Reading substitutions in a minibinder for a bacterial methyltransferase

Target sequence: MTPRAPLSVRGAQAATHRSPAQRLAEELARQGISHPDVLRVMGQLERHRFVDGAFHERAYEAQSALPIGFAQTISQPAVVALMTQALLDGKRRARVLEVGTGSGYQTAVLAQLCETVFTVERVRALSEQARIRLSSMGLRNVHFGYADGSLGWLPYAPYDGILVTAASAEVPEALLTQLAPHGRLVIPVGAPGQQVLRVVDRRITRYSVQDIAQVSFVPLLGGKV

Starting binder sequence: MKFKPFKGLTQEQMEALYRELLSFLEGLPKEERKAVLEAYRHNFSDVYSEEMFEELEKEISKQ

Backbone model:
Amino acid sequence: MTPRAPLSVRGAQAATHRSPAQRLAEELARQGISHPDVLRVMGQLERHRFVDGAFHERAYEAQSALPIGFAQTISQPAVVALMTQALLDGKRRARVLEVGTGSGYQTAVLAQLCETVFTVERVRALSEQARIRLSSMGLRNVHFGYADGSLGWLPYAPYDGILVTAASAEVPEALLTQLAPHGRLVIPVGAPGQQVLRVVDRRITRYSVQDIAQVSFVPLLGGKV
Amino acid sequence: MKFKPFKGLTQEQMEALYRELLSFLEGLPKEERKAVLEAYRHNFSDVYSEEMFEELEKEISKQ
């Protein structure tokens, strides 16, 4: 007679589980992130896979930006959530450009929320590392470019959304001209220490602009390295 | 250059972060270096120690 135990054993172990990513999503919700799909994706995505092992214990701290090499950082989870929520504006965006691939963490979040993600990175090694990382996670809707992101990515324009993960002194004109009708650009703007997160909406005949938070990002640099 | 261990990083790891950030700052126009360093101090004070920021400030001021 085979012992009858599988259901009760499985139930007991499942009841004790809450991952670090799930705890992060709960904290982001407490901090005011309200978009249910952003919270779901960030509650499932294994952020520690995007940082060096020395930082694994800190990977799920909502306010921690962590180094990823080349003097670049993975943005705070709170900033990733805020920017993604702002970009979506309660909509599903089909074609999104990310300027500044970095570790690929923001890219992976966008890839689970948008139909196609286009992402550009000026540091070749970071671009290649992110491409390999996301491919290994089965994310197949991402196009990686090694390019100067201040110029956008013209061959695939226009974009329903553009998200920039480095600060610019002013909104680059190339990004504005590459927005689709009714598209949204989310970009940190201002001098170091005096930056705001700017949202630019393309309307039928004009752009509308709002500043939604104070932020601090590394500079958006031109060229390729 | 010796930096104390900080926030779970060894002295050697702190020295590597210092060299990386210094090289990055030295690649910027001289007039931007101080402001960018201050942005890093504001954003990443739990990654780079204050001792490290003080030493970076000295080095970028040397020309």

The target is a protein-L-isoaspartate O-methyltransferase from Gammaproteobacteria. The 63-residue binder sets two helices and nearby loops against a site that includes the target's Phe55 and Arg58, a strand-and-loop stretch from Ala65 to Thr73, and loops around Pro192 and from Ser216 to Leu221. All structures and binding changes here are computed, not measured. Each variant is made from the running best and compared with it. Substitutions are always in the binder.

What happens on changing glutamate 20 to asparagine? In the first helix, Glu20 lies against the target's Gly69 and hydrogen-bonds to the backbone of Phe70 and Ala71.

Prediction: Binding is expected to be far worse. The variant cannot be placed reliably on the target, so its contacts are unknown. A shorter, uncharged side chain may be unable to hold that backbone.

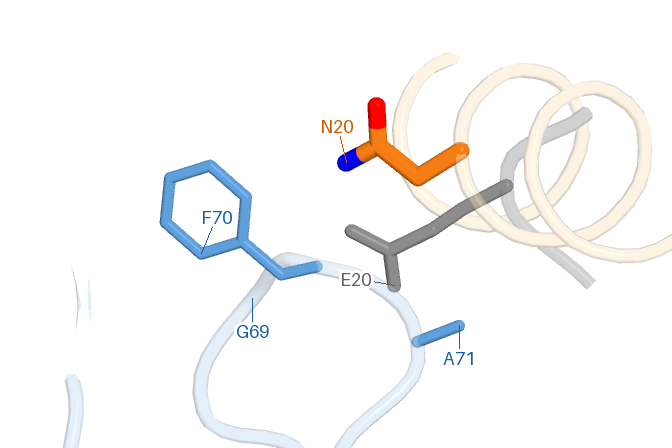
Glutamate 20 to asparagine near Gly69, Phe70 and Ala71, with the old side chain gray, the new one orange and target residues blue. Here and below, any dashes link polar atoms that lie close in one sampled model; the description keeps to bonds found in a majority of the models.

What about asparagine 43 to isoleucine? Asn43, in the second helix, touches the target's Ser216.

Prediction: Modelled affinity rises, and this becomes the running best. Ile43 keeps Ser216 and adds the target's Phe217 and Val218, while binder Phe44 shifts from Val218 toward Leu66 and Pro67. A branched hydrocarbon probably suits this greasy patch better than an amide.

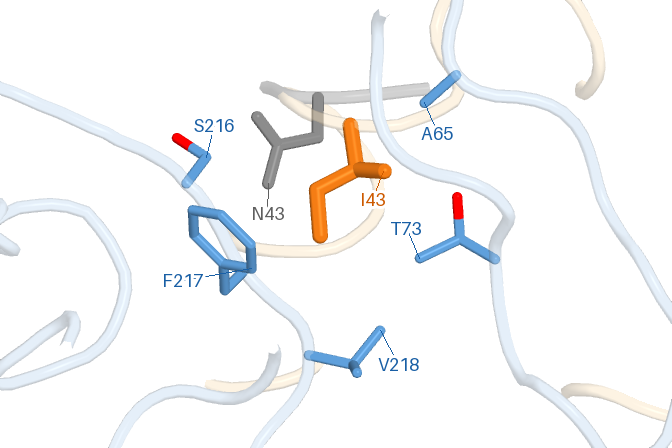
Asparagine 43 to isoleucine beside the target's Thr73, Ser216, Phe217 and Val218.

How does phenylalanine 44 to tyrosine fare? This loop residue rests against the target's Ala65, Leu66, Pro67 and Thr73.

Prediction: The substitution is predicted to be tolerated, without gain, so Phe44 stays. Tyr44 hydrogen-bonds to the target's Thr73 and Gln72 backbone but loses Ala65. The new bonds may only repay the cost of taking a hydroxyl out of water.

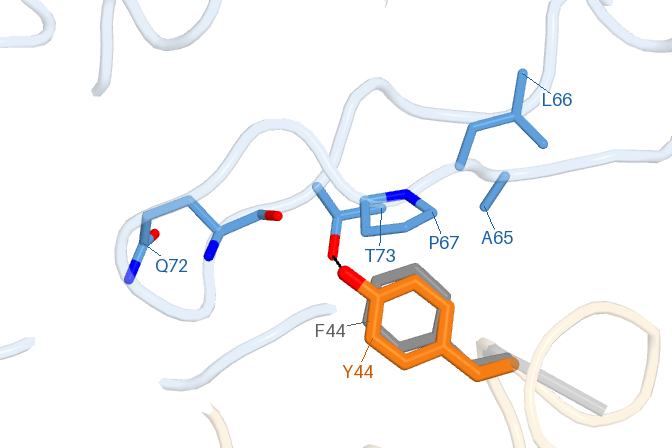
Phenylalanine 44 to tyrosine among the target's Ala65, Leu66, Pro67, Gln72 and Thr73.

What follows from changing leucine 9 to isoleucine? Leu9, in the loop before the first helix, touches the target's Phe55.

Prediction: The variant underperforms in silico and is dropped. Ile9 keeps Phe55 and adds Ala54, while contact with the target's Pro192 passes from binder Ala35 to His42. These contacts do not explain the loss.

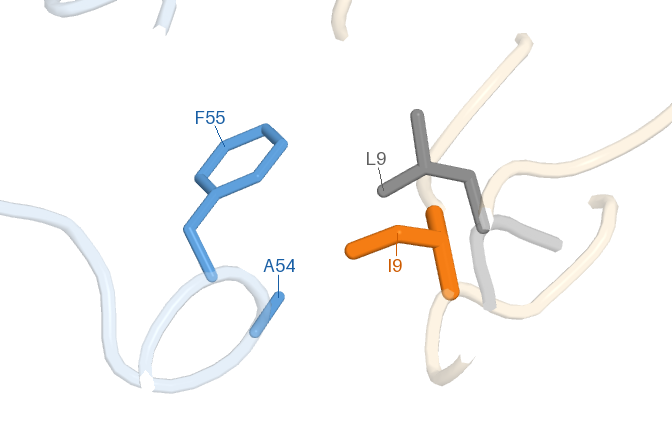
Leucine 9 to isoleucine beside the target's Ala54 and Phe55.

How does phenylalanine 44 to leucine compare? The ring being replaced meets the target's Ala65, Leu66, Pro67 and Thr73.

Prediction: This is predicted to improve binding, and Leu44 is carried forward. It touches the same residues except Pro67. Since both aromatic side chains fare less well, a smaller aliphatic one may fit this space more comfortably.

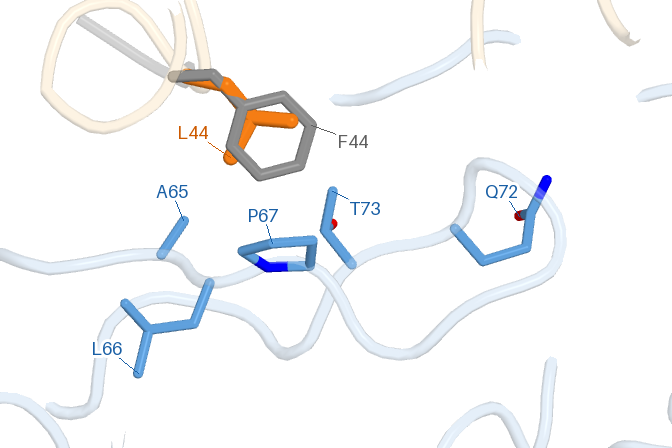
Phenylalanine 44 to leucine among the target's Ala65, Leu66, Pro67 and Thr73.

What if tyrosine 40 to glutamate is paired with histidine 42 to phenylalanine? In the second helix, Tyr40 contacts the target's Ala71 and Val218 and hydrogen-bonds to the Ala71 backbone. His42 touches the target's Gly193.

Prediction: The pair is predicted to be damaging, and neither is kept. Glu40 retains Ala71 but loses the hydrogen bond and Val218, while Phe42 adds Pro192. Replacing a ring with a charge in nonpolar surroundings could be costly, though this variant cannot separate the two substitutions.

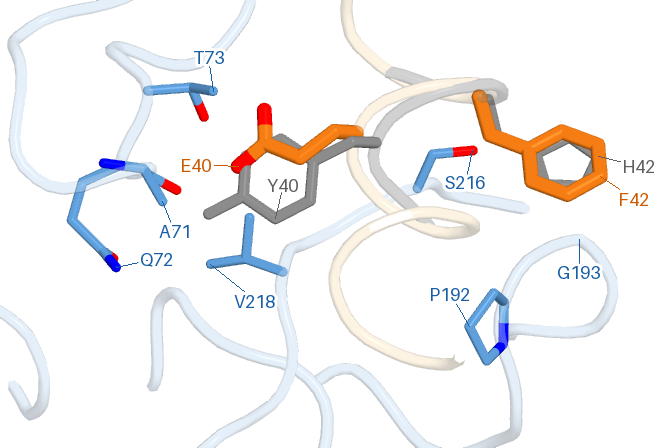
Tyrosine 40 to glutamate and histidine 42 to phenylalanine, with the target's Ala71, Pro192, Gly193 and Val218.

What does alanine 35 to glutamate do? Ala35, in the second helix, only grazes the target's Pro192.

Prediction: Computed affinity holds about level, and the running best stands. Glu35 makes fuller contact with Pro192, but proline offers its charge no partner, which may limit the benefit.

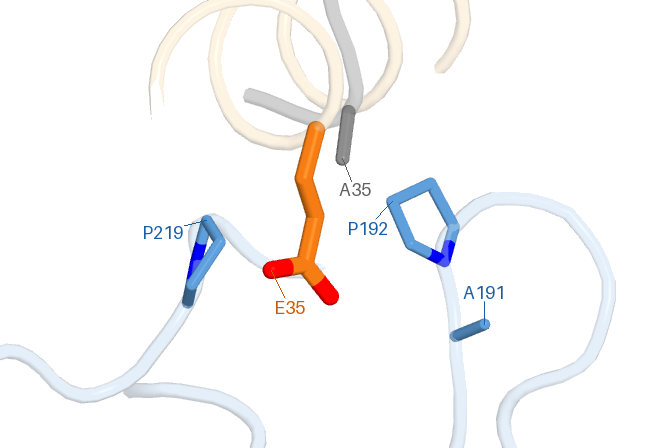
Alanine 35 to glutamate near the target's Pro192 and Pro219.

What about glutamate 26 to arginine together with serine 45 to proline? Neither Glu26, in the first helix, nor Ser45, in a loop, has lasting contact with the target.

Prediction: The pair is predicted to be neutral and is not retained. Both new residues also stay clear of the target, which probably explains the result. A new hydrogen bond from the binder's Lys7 backbone to the target's Arg58 brings no evident gain.

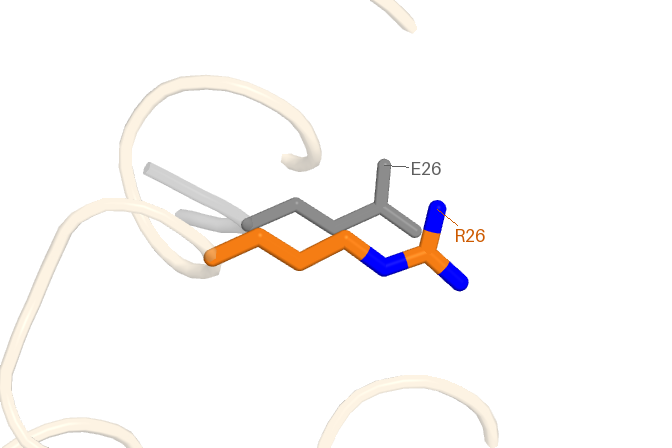
Glutamate 26 to arginine, with no target residue near enough to draw.

How does glutamate 20 to alanine fare? Glu20 still touches the target's Gly69, Phe70 and Ala71, hydrogen-bonding to the backbone of the last two.

Prediction: Modelled affinity falls, so Glu20 stays. Ala20 makes no persistent target contact. As with asparagine, the likely problem is losing glutamate's reach and its carboxylate, a good acceptor for backbone amide hydrogens.

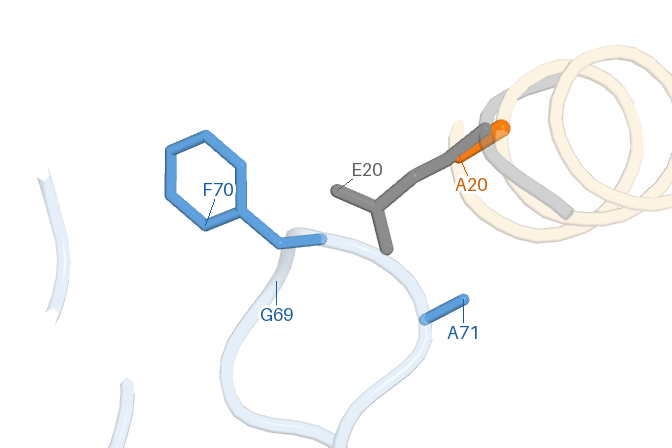
Glutamate 20 to alanine beside the target's Gly69, Phe70 and Ala71.

What comes of combining alanine 35 to glutamate with tyrosine 40 to phenylalanine? Ala35 brushes the target's Pro192, while Tyr40 meets Ala71 and Val218 and hydrogen-bonds to the Ala71 backbone.

Prediction: The variant outperforms in silico, and both substitutions enter the running best. Glu35 touches the target's Pro192 and Pro219. Phe40 gives up the hydrogen bond, keeps Ala71 and Val218, and adds Thr73. Binder Leu21 also reaches Ala71. Because Glu35 alone changed little, the gain probably comes from Phe40 or the combination, with a plain ring perhaps settling better here.

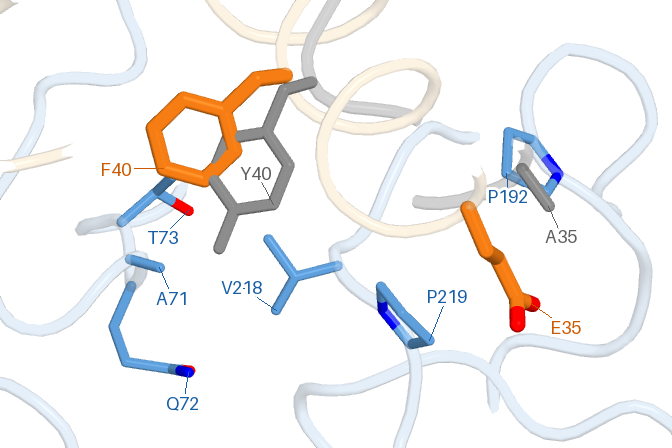
Tyrosine 40 to phenylalanine and alanine 35 to glutamate, with the target's Ala71, Thr73, Pro192, Val218 and Pro219.

What happens on changing phenylalanine 24 to glycine? Phe24, in the first helix, lies against the target's Phe70 and Ala71.

Prediction: The substitution is predicted to be advantageous and is carried forward. Gly24 hardly meets those residues, but contacts appear elsewhere: binder Ala39 with the target's Val218, Phe40 with Gln72, and Tyr48 with Pro67. Glycine usually destabilizes helices, yet removing the bulky ring may let the rest of the binder sit closer.

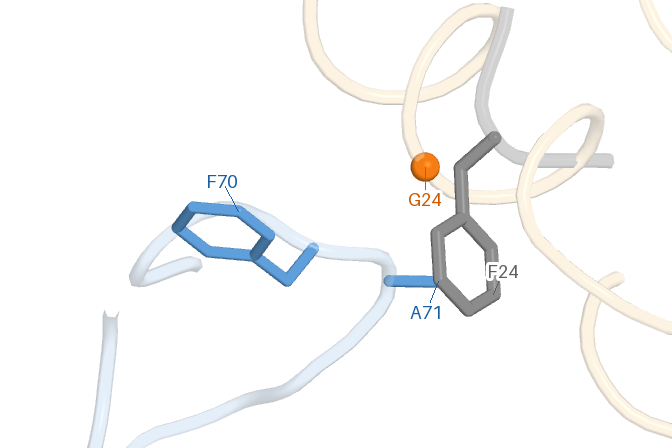
Phenylalanine 24 to glycine beside the target's Phe70 and Ala71.

What about glutamate 20 to leucine? In the current running best, Glu20 touches only the target's Gly69.

Prediction: Expected affinity falls steeply, and the variant is dropped. Leu20 meets the target's Asp52 and Pro67 instead, while binder Leu21, Ala39 and Phe40 lose Ala71, Val218 and Gln72, respectively, despite gains elsewhere. The binder appears to shift. Glutamate may help position it even when its backbone hydrogen bonds are not evident.

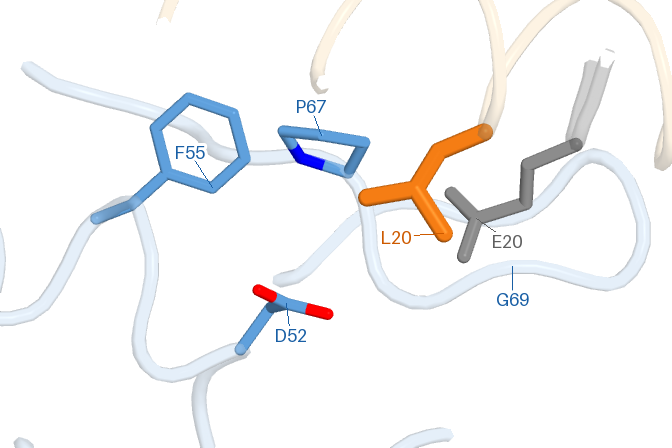
Leucine replacing glutamate 20 among the target's Asp52, Phe55, Pro67 and Gly69.

How does aspartate 46 to phenylalanine fare alongside valine 47 to alanine? In the loop after the second helix, the Asp46 backbone hydrogen-bonds to the target's Arg58, and Val47 touches Phe55 and Pro67.

Prediction: The pair is predicted to impair binding severely and is discarded. Phe46 lies against Arg58 and Leu66 without the hydrogen bond, Ala47 loses touch with the target, and binder Leu9 leaves Phe55. Removing an acid near arginine or shrinking a hydrophobic contact could each be responsible.

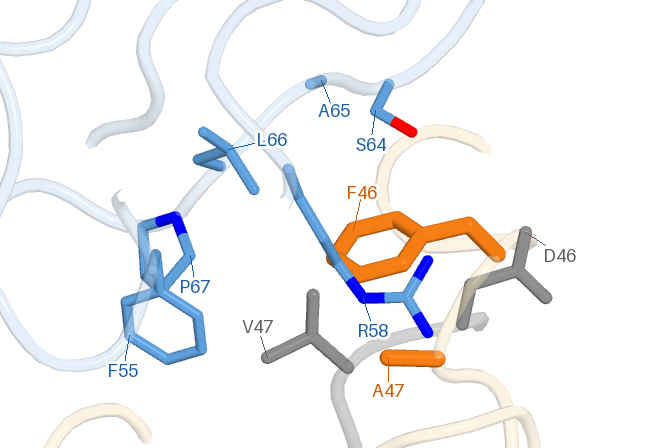
Aspartate 46 to phenylalanine and valine 47 to alanine near the target's Phe55, Arg58, Leu66 and Pro67.

What does glutamate 35 to methionine do? Glu35 rests against the target's Pro192 and Pro219.

Prediction: Computed binding is essentially unchanged, and Glu35 stays. Met35 touches the same prolines, suggesting that charge matters little here.

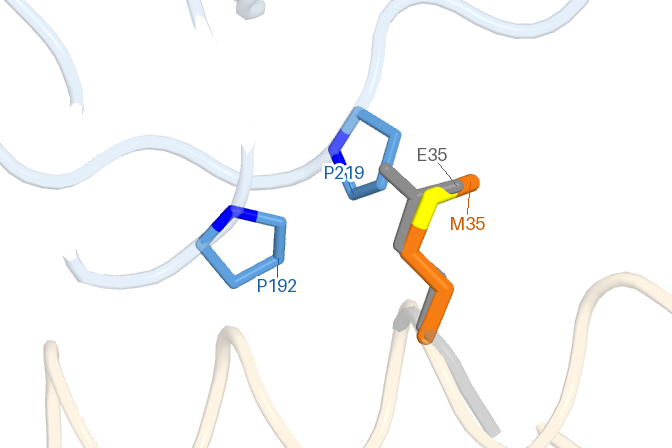
Glutamate 35 to methionine beside the target's Pro192 and Pro219.

And glutamate 32 to glutamine? Glu32, in the second helix, touches the target's Leu221.

Prediction: The substitution is predicted to be tolerated, with no advantage, and is not kept. Gln32 preserves the contact, which probably depends on the carbon chain both residues share.

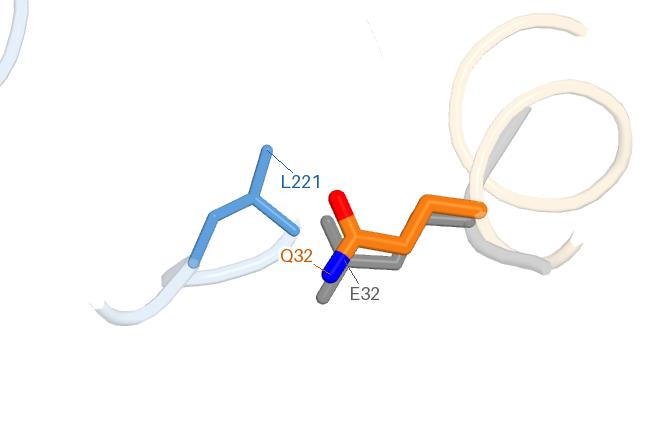
Glutamate 32 to glutamine beside the target's Leu221.

What follows from changing tyrosine 48 to threonine? This loop tyrosine lies against the target's Pro67.

Prediction: The variant is predicted to bind worse, so Tyr48 stays. Thr48 makes no steady contact, and binder Leu21, Phe40 and Leu44 lose the target's Ala71, Gln72 and Ala65, respectively. Aromatic rings stack well on proline, and threonine is probably too short to stand in.

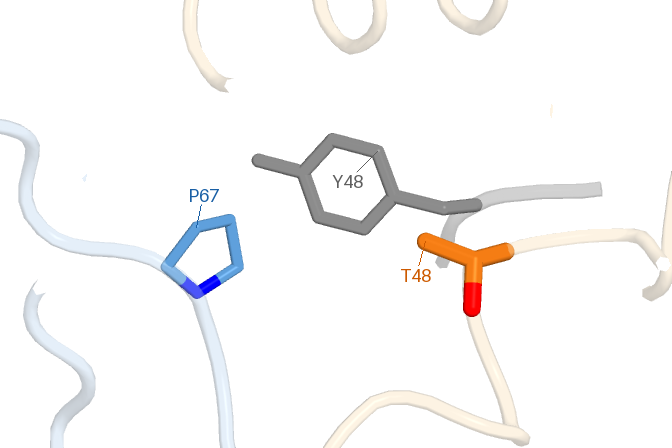
Tyrosine 48 to threonine beside the target's Pro67.

How does histidine 42 to phenylalanine fare by itself? His42 now touches the target's Pro192 and Gly193.

Prediction: Modelled affinity stays about the same, and His42 remains. Phe42 makes the same contacts, so either ring seems to serve. This points to Glu40 as the likelier cause of the earlier paired loss, although the surrounding design has since changed.

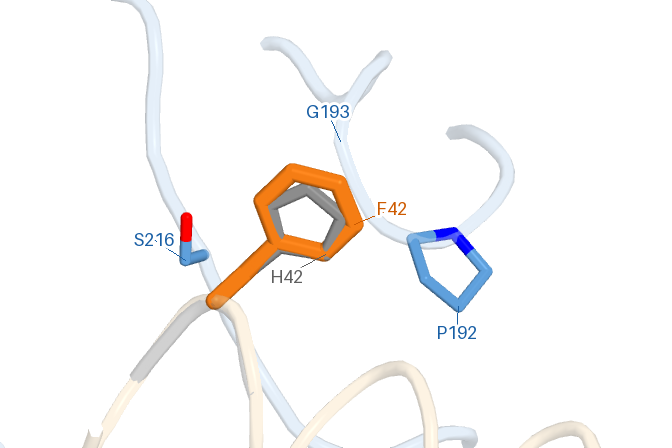
Histidine 42 to phenylalanine near the target's Pro192, Gly193 and Ser216.

The overall best is the variant that introduced Gly24, which also carries Glu35, Phe40, Ile43 and Leu44. It is predicted to bind far better than the starting design, with a confidently modelled interface.

Final binder sequence: MKFKPFKGLTQEQMEALYRELLSGLEGLPKEERKEVLEAFRHILSDVYSEEMFEELEKEISKQ

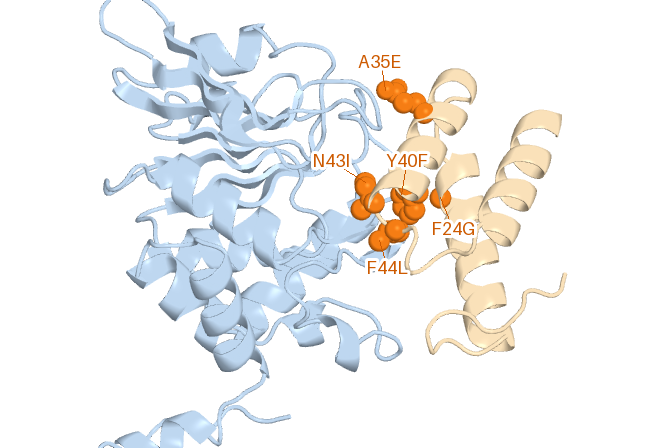
The final complex, with the target pale blue, the binder pale orange and side chains that differ from the start as orange spheres.

For this target, the predictions favor a hydrophobic center: binder Phe40 against Ala71 to Thr73 and Val218, Ile43 against Ser216 to Val218, and Leu44 against Ala65 to Pro67. Around it, they favor glutamate at binder position 20 near the target's Gly69, glycine over phenylalanine at 24, leucine at 9 against Phe55, and tyrosine at 48 against Pro67. Binder Asp46 and Val47 are worth keeping, though they were tested only together. Positions 32, 35 and 42 appear more permissive, as do 26 and 45, away from the target. The predictions argue against replacing Glu20, shortening Tyr48 and, less certainly, putting an acid at 40. They also suggest that added contacts or hydrogen bonds count for little unless the whole binder sits well.